Fitting a minibinder to 8-oxo-dGTP diphosphatase

How do you cover a greasy patch of protein when charged groups lie all around it? Burying nonpolar surface is favorable, but taking water away from a charge is costly unless a partner replaces it. This site on 8-oxo-dGTP diphosphatase from Thermoplasmata poses that problem, with leucines, valines and phenylalanines lying among lysines and glutamates. Every structure and verdict here comes from computation, and none from measurement.

The target sequence: MLVTAGIILKEGKILIAKREEGKWEFPGGKVEDGEEIEECLKRELKEELNININIHINIVKPFIKVKQSDIELHAFLVLCNEKPVAKIHKELRWIDIDEIDRYDFMDADKKIVEELKKVKNELVVFKSSF

The starting minibinder, 87 residues long: SEREEEARRLREELRRLIEKIQILDLFIAVAARDPKLKEEYLRLIEEARGYLEEFRRVAERLKALTGEDLSLVFDYEAFEKLPERFQ

Computed backbone of the complex, before any changes:
């Protein structure tokens, strides 16, 4: 089963979303039949967060592919200028990467967390004081 | 006024440069994960350095014109240290 997720970046912070059962995730969902994976991410982010992304400008490459059980998760770094709205999640939160270990993530998303920590310096070169 | 129009042009150029740098930053982060992409990572760093130098030049002109100082948008010291991951 092919699943996609967005690692949404703004001013050196990342967006995380709390599921109803209480664990955190990067927003996304299942790729549907005949759908390209990038188009799936665009659709899921609109449905879940009410944000519009331009695939050619806002999505660059898979950051990581995680295979776990029957699931193959493709996570993408995403740029977005719009303000997200929690349409299905219990809570949305913008966090610094340094805070990421405070949050209990879904199992597949934990691998994304570990890889983000390895490239923190590349992701935080914009200062938040702008 | 002519001064206000020039300031508007400079701010638009800075916004365009920020967008280019942000996109490159994502490519740099992706390349940083894969040791096989060391050459691409270093090339992307050099490309980003070129845009950062242009950003600083345009930001200096805007500061001289209006007093606005946008050089604090980007952590130049942190950027210069990125290649050290291969040391």
């Amino acid at each position: 089963m092919l699943v996609t997720a967005g690692i949404i970046l703004k001013e050196g912070k990342i967006l995380i979303a709390k599921r109803e059962e209480g664990k955190w995730e990067f927003p996304g969902g299942k790729v549907e039949d005949g759908e390209e994976i990038e188009e799936c991410l665009k659709r899921e982010l609109k449905e879940e967060l009410n944000i519009n992304i331009n695939i050619h400008i806002n999505i660059v490459k898979p950051f990581i592919k995680v295979k776990q059980s029957d699931i193959e998760l493709h996570a993408f770094l995403v740029l977005c200028n719009e303000k997200p709205v929690a349409k299905i999640h219990k809570e949305l939160r913008w966090i610094d990467i340094d805070e990421i270990d405070r949050y209990d993530f879904m199992d597949a998303d934990k691998k994304i967390v570990e890889e983000l920590k390895k490239v923190k310096n590349e992701l935080v070169v914009f200062k938040s004081s702008f | 006024s002519e001064r206000e129009e020039e300031a508007r042009r400079l701010r638009e150029e800075l916004r365009r440069l920020i967008e280019k740098i942000q996109i490159l930053d994502l490519f740099i982060a992706v390349a940083a994960r894969d040791p096989k992409l060391k050459e691409e990572y270093l090339r992307l760093i050099e490309e980003a350095r070129g845009y950062l130098e242009e950003f600083r030049r345009v930001a200096e002109r805007l500061k001289a014109l209006t007093g606005e100082d946008l050089s604090l948008v980007f952590d130049y010291e942190a950027f210069e240290k990125l290649p050290e991951r291969f040391q």

Each round makes its mutations in the working design, meaning the best binder so far.

Problem: Round 1 makes F27L and A32G in the binder's first helix. F27 rests against target V60 and K61, and A32 against target E122. Is the pair predicted to improve or worsen binding?

Solution: It worsens predicted binding greatly and is dropped. The variant cannot be placed reliably on the target, so there are no new contacts to explain the loss, and neither mutation can be singled out.

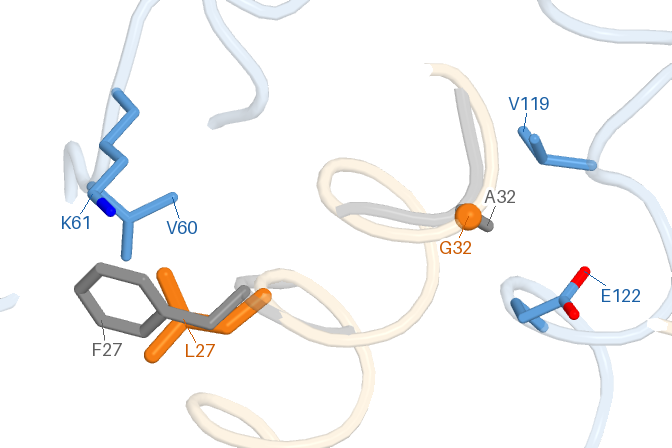
F27L and A32G laid onto the earlier pose, with old side chains gray, new ones orange, and target V60, K61, V119 and E122 blue. Dashes in these pictures mark polar contacts in a single prediction; the text follows the consensus of the predictions, so the two can differ.

Problem: Round 2 combines F27E with A29L. F27 lies against target V60 and K61, while A29 touches target L123. Is this variant worth synthesizing for tighter binding?

Solution: Yes, it is predicted to bind better, and both mutations are kept. E27 forms a salt bridge with target K61, and L29 reaches target L77, V119, E122 and L123. Charge pairing, fuller packing or both may be responsible.

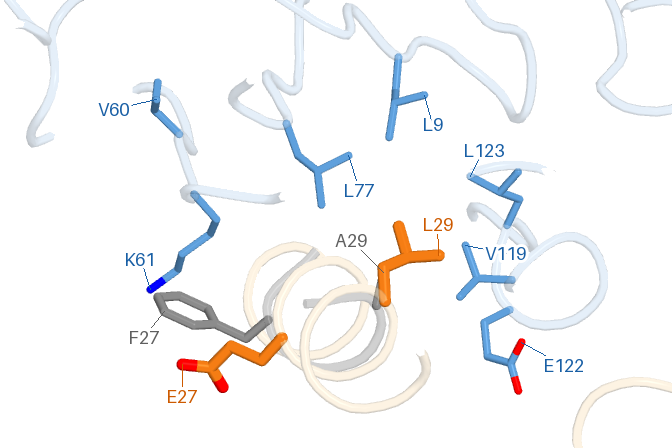
F27E and A29L with target V60, K61, L77, V119, E122 and L123.

Problem: Binder L26 nestles among target I59, K61, L77 and L79. Any binding benefit from L26V in round 3?

Solution: No predicted benefit and no harm, so L26 stays. Valine reaches the same residues, which suggests that this patch accepts a shorter aliphatic side chain.

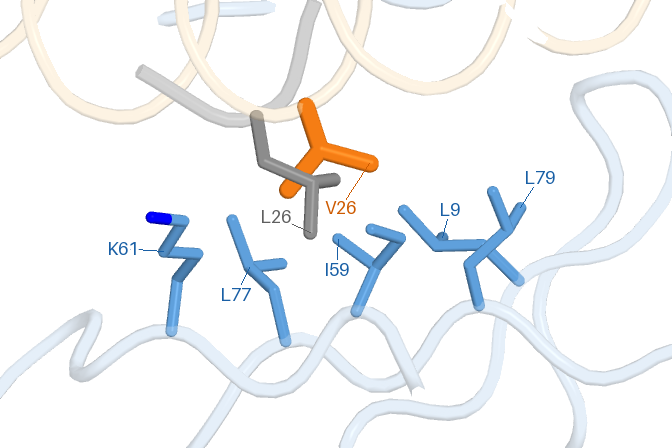
L26V with target L9, I59, K61, L77 and L79.

Problem: Round 4 makes V73E and L82N. V73, in a binder loop, has no consistent partner at this stage, while L82, in the third helix, leans on target N121 and E122. True or false: the pair weakens predicted binding.

Solution: True, and by a wide margin, so neither is kept. E73 only grazes target V124, V125 and F126, N82 makes no lasting contact, and binder R85 loses its hydrogen bond to the target K118 backbone. Lost packing and a charge beside nonpolar residues are both plausible costs.

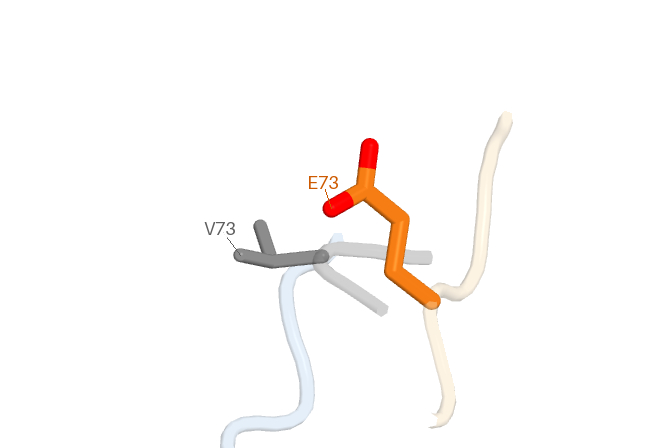
V73E, with the old binder laid onto the new pose and no target residue near enough to draw.

Problem: Round 5 makes R15L at a first-helix position with no regular target contact. What binding outcome do you expect relative to the working design?

Solution: Predicted binding is comparable, and R15 stays. Leucine finds no regular partner either, so its nonpolar surface presumably adds nothing to the interface.

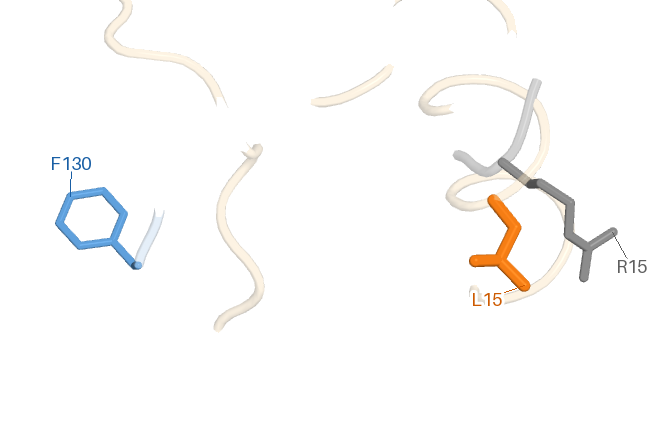
R15L with target F130.

Problem: In the binder's loop, F74 sits against target F126. Does F74R, in round 6, improve binding, or is it a liability?

Solution: It is a predicted liability, and F74 stays. Arginine touches target V125 and F126 and hydrogen-bonds to the K127 backbone, but binder I28 and L82 lose their hold on target E122, and L82 also leaves N121. One new hydrogen bond probably cannot repay those losses and the cost of a charge in nonpolar surroundings.

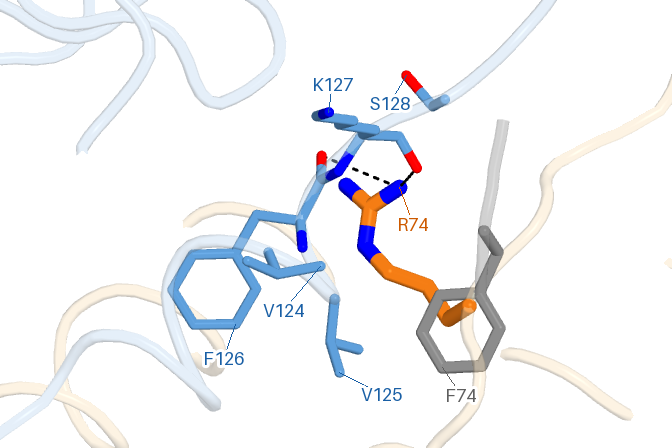
F74R with target V124 through S128.

Problem: Round 7 makes D25M in the first helix, where the aspartate just brushes target E122 and F126. Can you tell whether this improves or worsens binding?

Solution: It improves predicted binding and joins the working design. M25 settles against target F126. The likely gain is a nonpolar neighbor for that ring, along with removal of a negative charge near target E122.

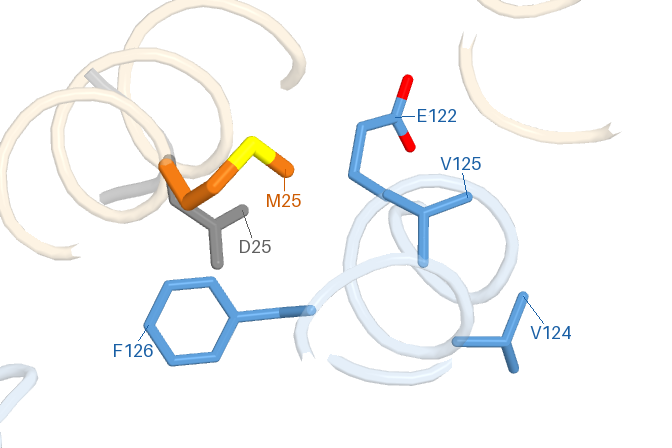
D25M with target E122, V124, V125 and F126.

Problem: Round 8 makes M25I and L29V. M25 touches target F126, and L29 meets target L77, V119, E122 and L123. Would you synthesize this variant for tighter binding?

Solution: It is likely worth making, since computed binding improves, and both mutations carry forward. I25 lies against target V125, while V29 keeps leucine's partners and adds target F63. A few contacts elsewhere lapse. Compact branched side chains may seat the helix better, though we cannot divide the credit.

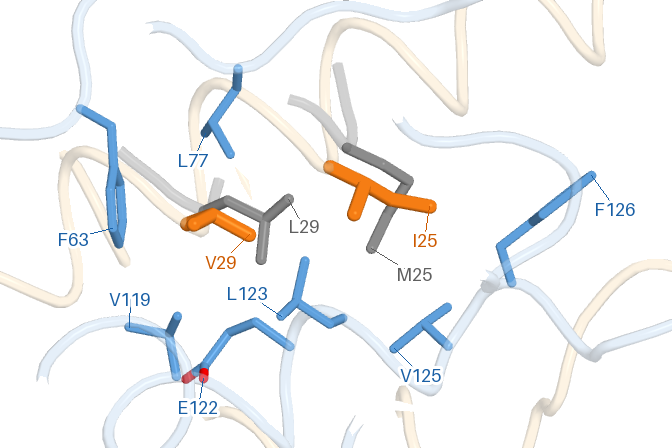
M25I and L29V with target F63, L77, V119, L123, V125 and F126.

Problem: Binder L72, in the loop, makes only glancing contact with target K127. Does round 9 gain anything from L72D?

Solution: Yes, a predicted benefit, and D72 is kept. It forms backbone hydrogen bonds with target S128. Meanwhile binder L14 and R15 reach target F130, and binder I18 reaches target E11. Since the new bonds use its main chain, aspartate may help by favoring a loop shape that pairs with the target's tail.

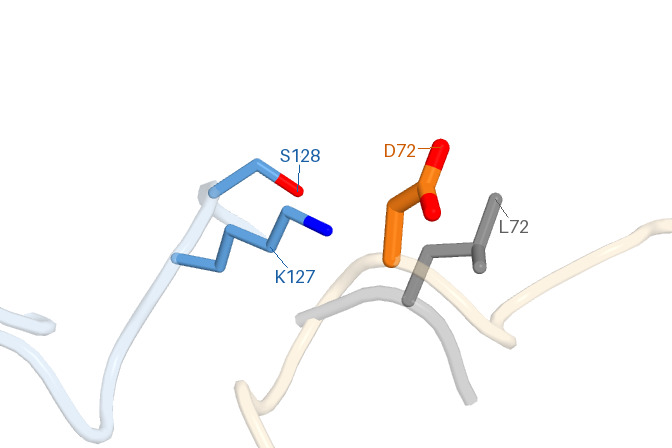
L72D with target K127 and S128, the old binder laid onto the new pose.

Problem: Round 10 makes Q22K and V73G. Q22, in the first helix, hydrogen-bonds to the target E11 backbone and touches E11, L79 and F126. V73 now pairs backbone to backbone with target K127 and S128. True or false: these mutations make a weaker binder.

Solution: True, it is modelled as weaker, and both are dropped. G73 keeps the backbone bonds, but K22 trades target E11 for F130, and the contacts just gained by binder L14, R15 and I18 disappear. Losing the E11 anchor may matter, as may glycine's added flexibility.

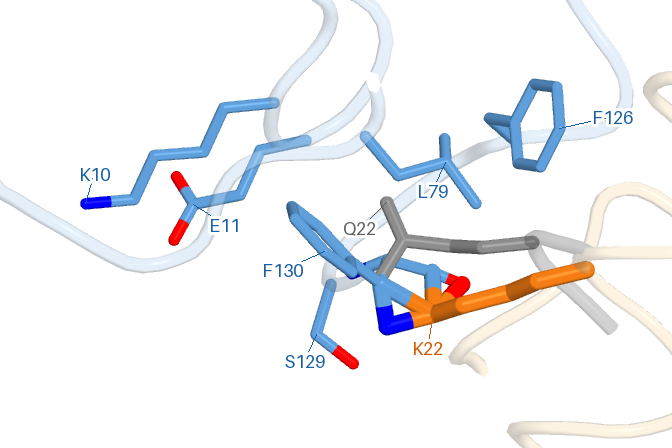
Q22K with target E11, L79, F126 and F130.

Problem: Round 11 makes L82R, replacing the leucine that lies along target N121 and E122. How do you expect it to compare with the working design?

Solution: Predicted binding is severely impaired, so L82 stays. Arginine touches the same residues, so the contacts alone do not explain it. Perhaps this spot needs a nonpolar side chain, which would also fit round 4. A nearby glutamate is no guarantee that arginine will help.

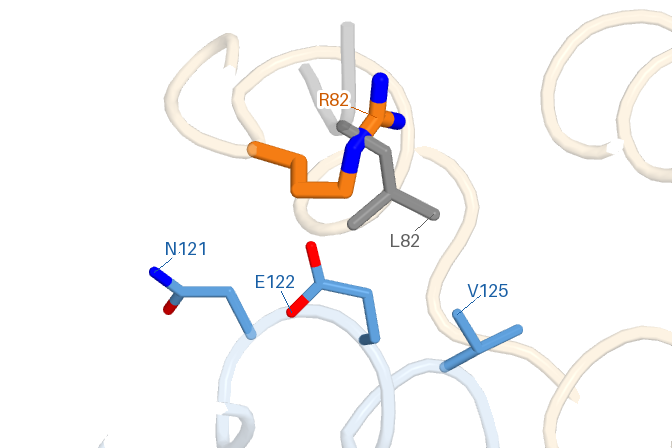
L82R with target N121, E122 and V125.

Problem: Round 12 makes E27T and F79H. E27 has its salt bridge with target K61, and F79, in the third helix, rests on target V125. Is the pair an improvement or a liability?

Solution: It is a large predicted liability and is set aside. T27 has no dependable contact, H79 scarcely reaches target V125, and binder I18 and Q22 let go of target E11. Either the missing salt bridge or the reduced ring packing could account for the drop.

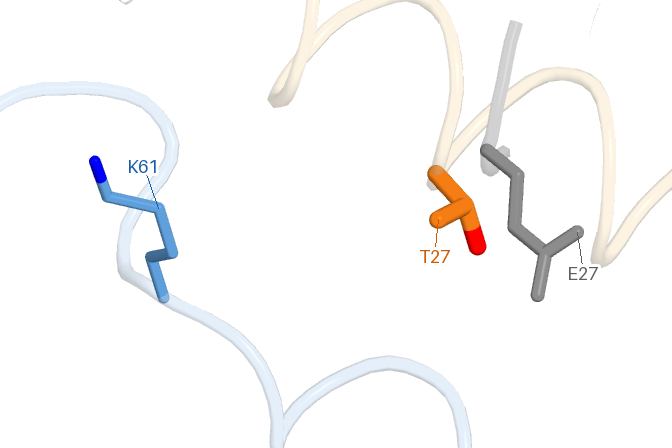
E27T with target K61.

Problem: Round 13 makes I25Y and F74Y. Both old residues touch target V125, and F74 also meets F126. Does binding improve or worsen?

Solution: It worsens sharply in the prediction, and neither is kept. Y25 reaches target L9, L79, L123 and F126 and hydrogen-bonds to the L123 backbone, while Y74 retains only target F126. Binder L14 and I18 lose contacts. A bulky ring at 25 may displace the helix, or the hydroxyl at 74 may fit poorly. More contacts at one position need not mean a better interface.

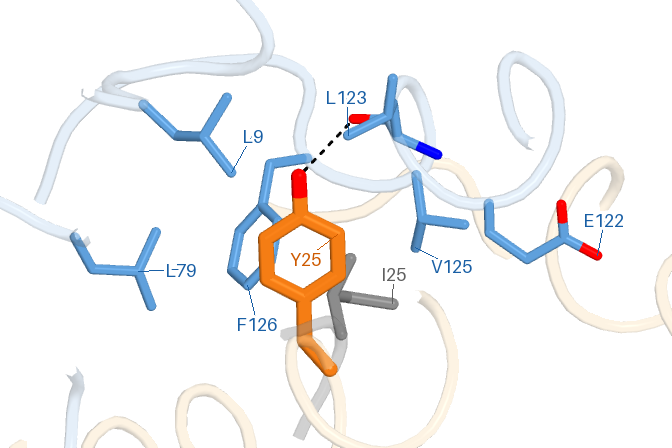
I25Y with target L9, L79, L123, V125 and F126.

Problem: Round 14 makes A78L in the third helix, where alanine skims target V124. Is it worth synthesizing if you want tighter binding?

Solution: Probably not, because predicted binding looks unchanged, and A78 stays. Leucine meets target N121, V124 and V125, but binder I18 and Q22 lose target E11. The gains and losses may cancel.

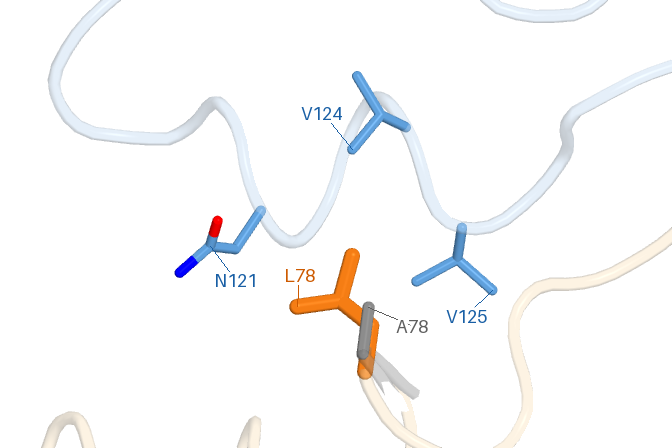
A78L with target N121, V124 and V125.

Problem: Binder I21, in the first helix, presses against target F126. Any benefit from I21V in round 15?

Solution: None. It is a predicted liability, so I21 stays. Valine still touches target F126 but, being a carbon smaller, may cover it less well. The target E11 contacts also vanish, although round 14 loses those without a net penalty.

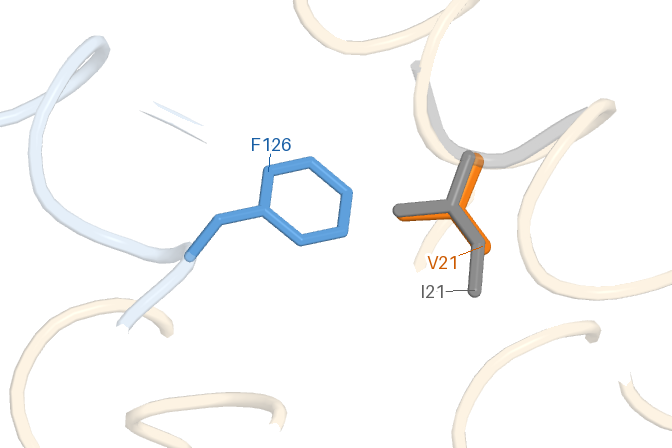
I21V with target F126.

Problem: Round 16 makes L70Y and R85D. L70, in the loop, touches target F130. R85, in the third helix, hydrogen-bonds to the target K118 backbone and forms a salt bridge with E122. True or false: predicted binding weakens.

Solution: True, it is predicted to be far weaker, and both are dropped. Y70 has no stable partner, and D85 hardly reaches target N121. Reversing the charge beside target E122 is a likely cost, but lost packing against target F130 could contribute too.

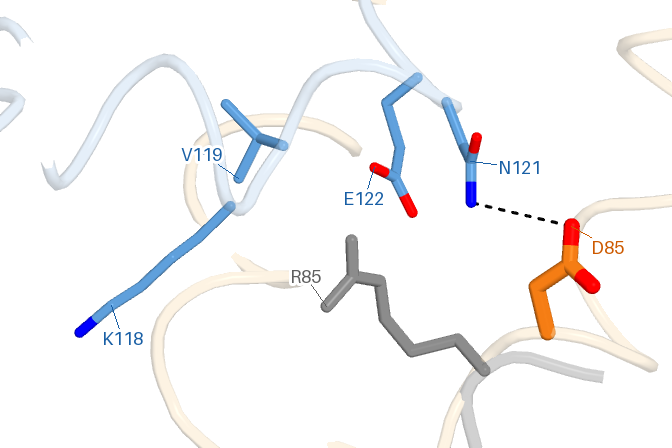
R85D with target K118, V119, N121 and E122.

Problem: Round 17 makes R33W and V73D. R33, in the first helix, lies along target F63 and I64, bonds to the F63 backbone and forms a salt bridge with E115. V73 pairs with the backbone of target K127 and S128. Do these mutations improve binding, or are they a liability?

Solution: They are a large predicted liability, and the working design stands. W33 still touches target F63 and I64 and hydrogen-bonds to E115, but the salt bridge and backbone bond are gone. D73 keeps its pairing and adds a hydrogen bond to target S128. Losing arginine's interactions is a plausible cause, though the pair cannot establish it.

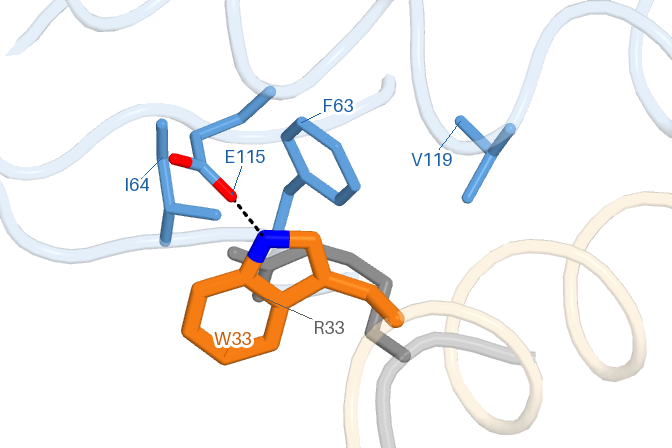
R33W with target F63, I64, E115 and V119.

The best design overall is the one from round 9. It differs from the start by D25I, F27E, A29V and L72D, and it is predicted to bind far better, with a confidently modelled interface.

Its sequence: SEREEEARRLREELRRLIEKIQILILEIVVAARDPKLKEEYLRLIEEARGYLEEFRRVAERLKALTGEDLSDVFDYEAFEKLPERFQ

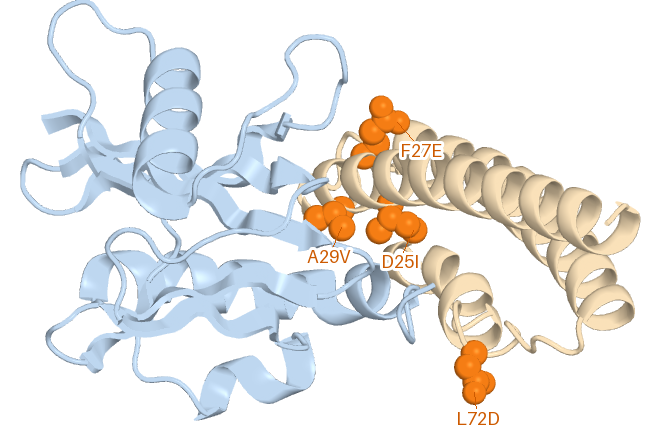
The final complex, with the target pale blue, the binder pale orange, and side chains that differ from the start as orange spheres.

So what does this target want? The predictions favor an aliphatic face on the binder's first helix: I21 against target F126, I25 against target V125, leucine or valine at 26 beside target L77 and L79, and V29 among target L77, V119 and L123. Binder L70, F74, F79 and L82 extend that nonpolar cover along the target's last helix and tail.

Around this core they favor matched polar groups: binder E27 with target K61, binder R33 with target E115, binder R85 and Y41 with target E122, and binder Q22 with the target E11 backbone. In the loop, the backbones of D72, V73 and D75 pair with the target stretch from V125 to S128. Several of these preferences rest on paired mutations, and those for Y41 and D75 on modelled contacts alone.

The clearest things to avoid are arginine at 74 or 82, shortening I21 to valine, and aspartate at 25. The paired mutations also caution against breaking the salt bridges. Extra leucines at 15 or 78 bring no predicted gain, so nonpolar surface is best spent where it fits the target closely.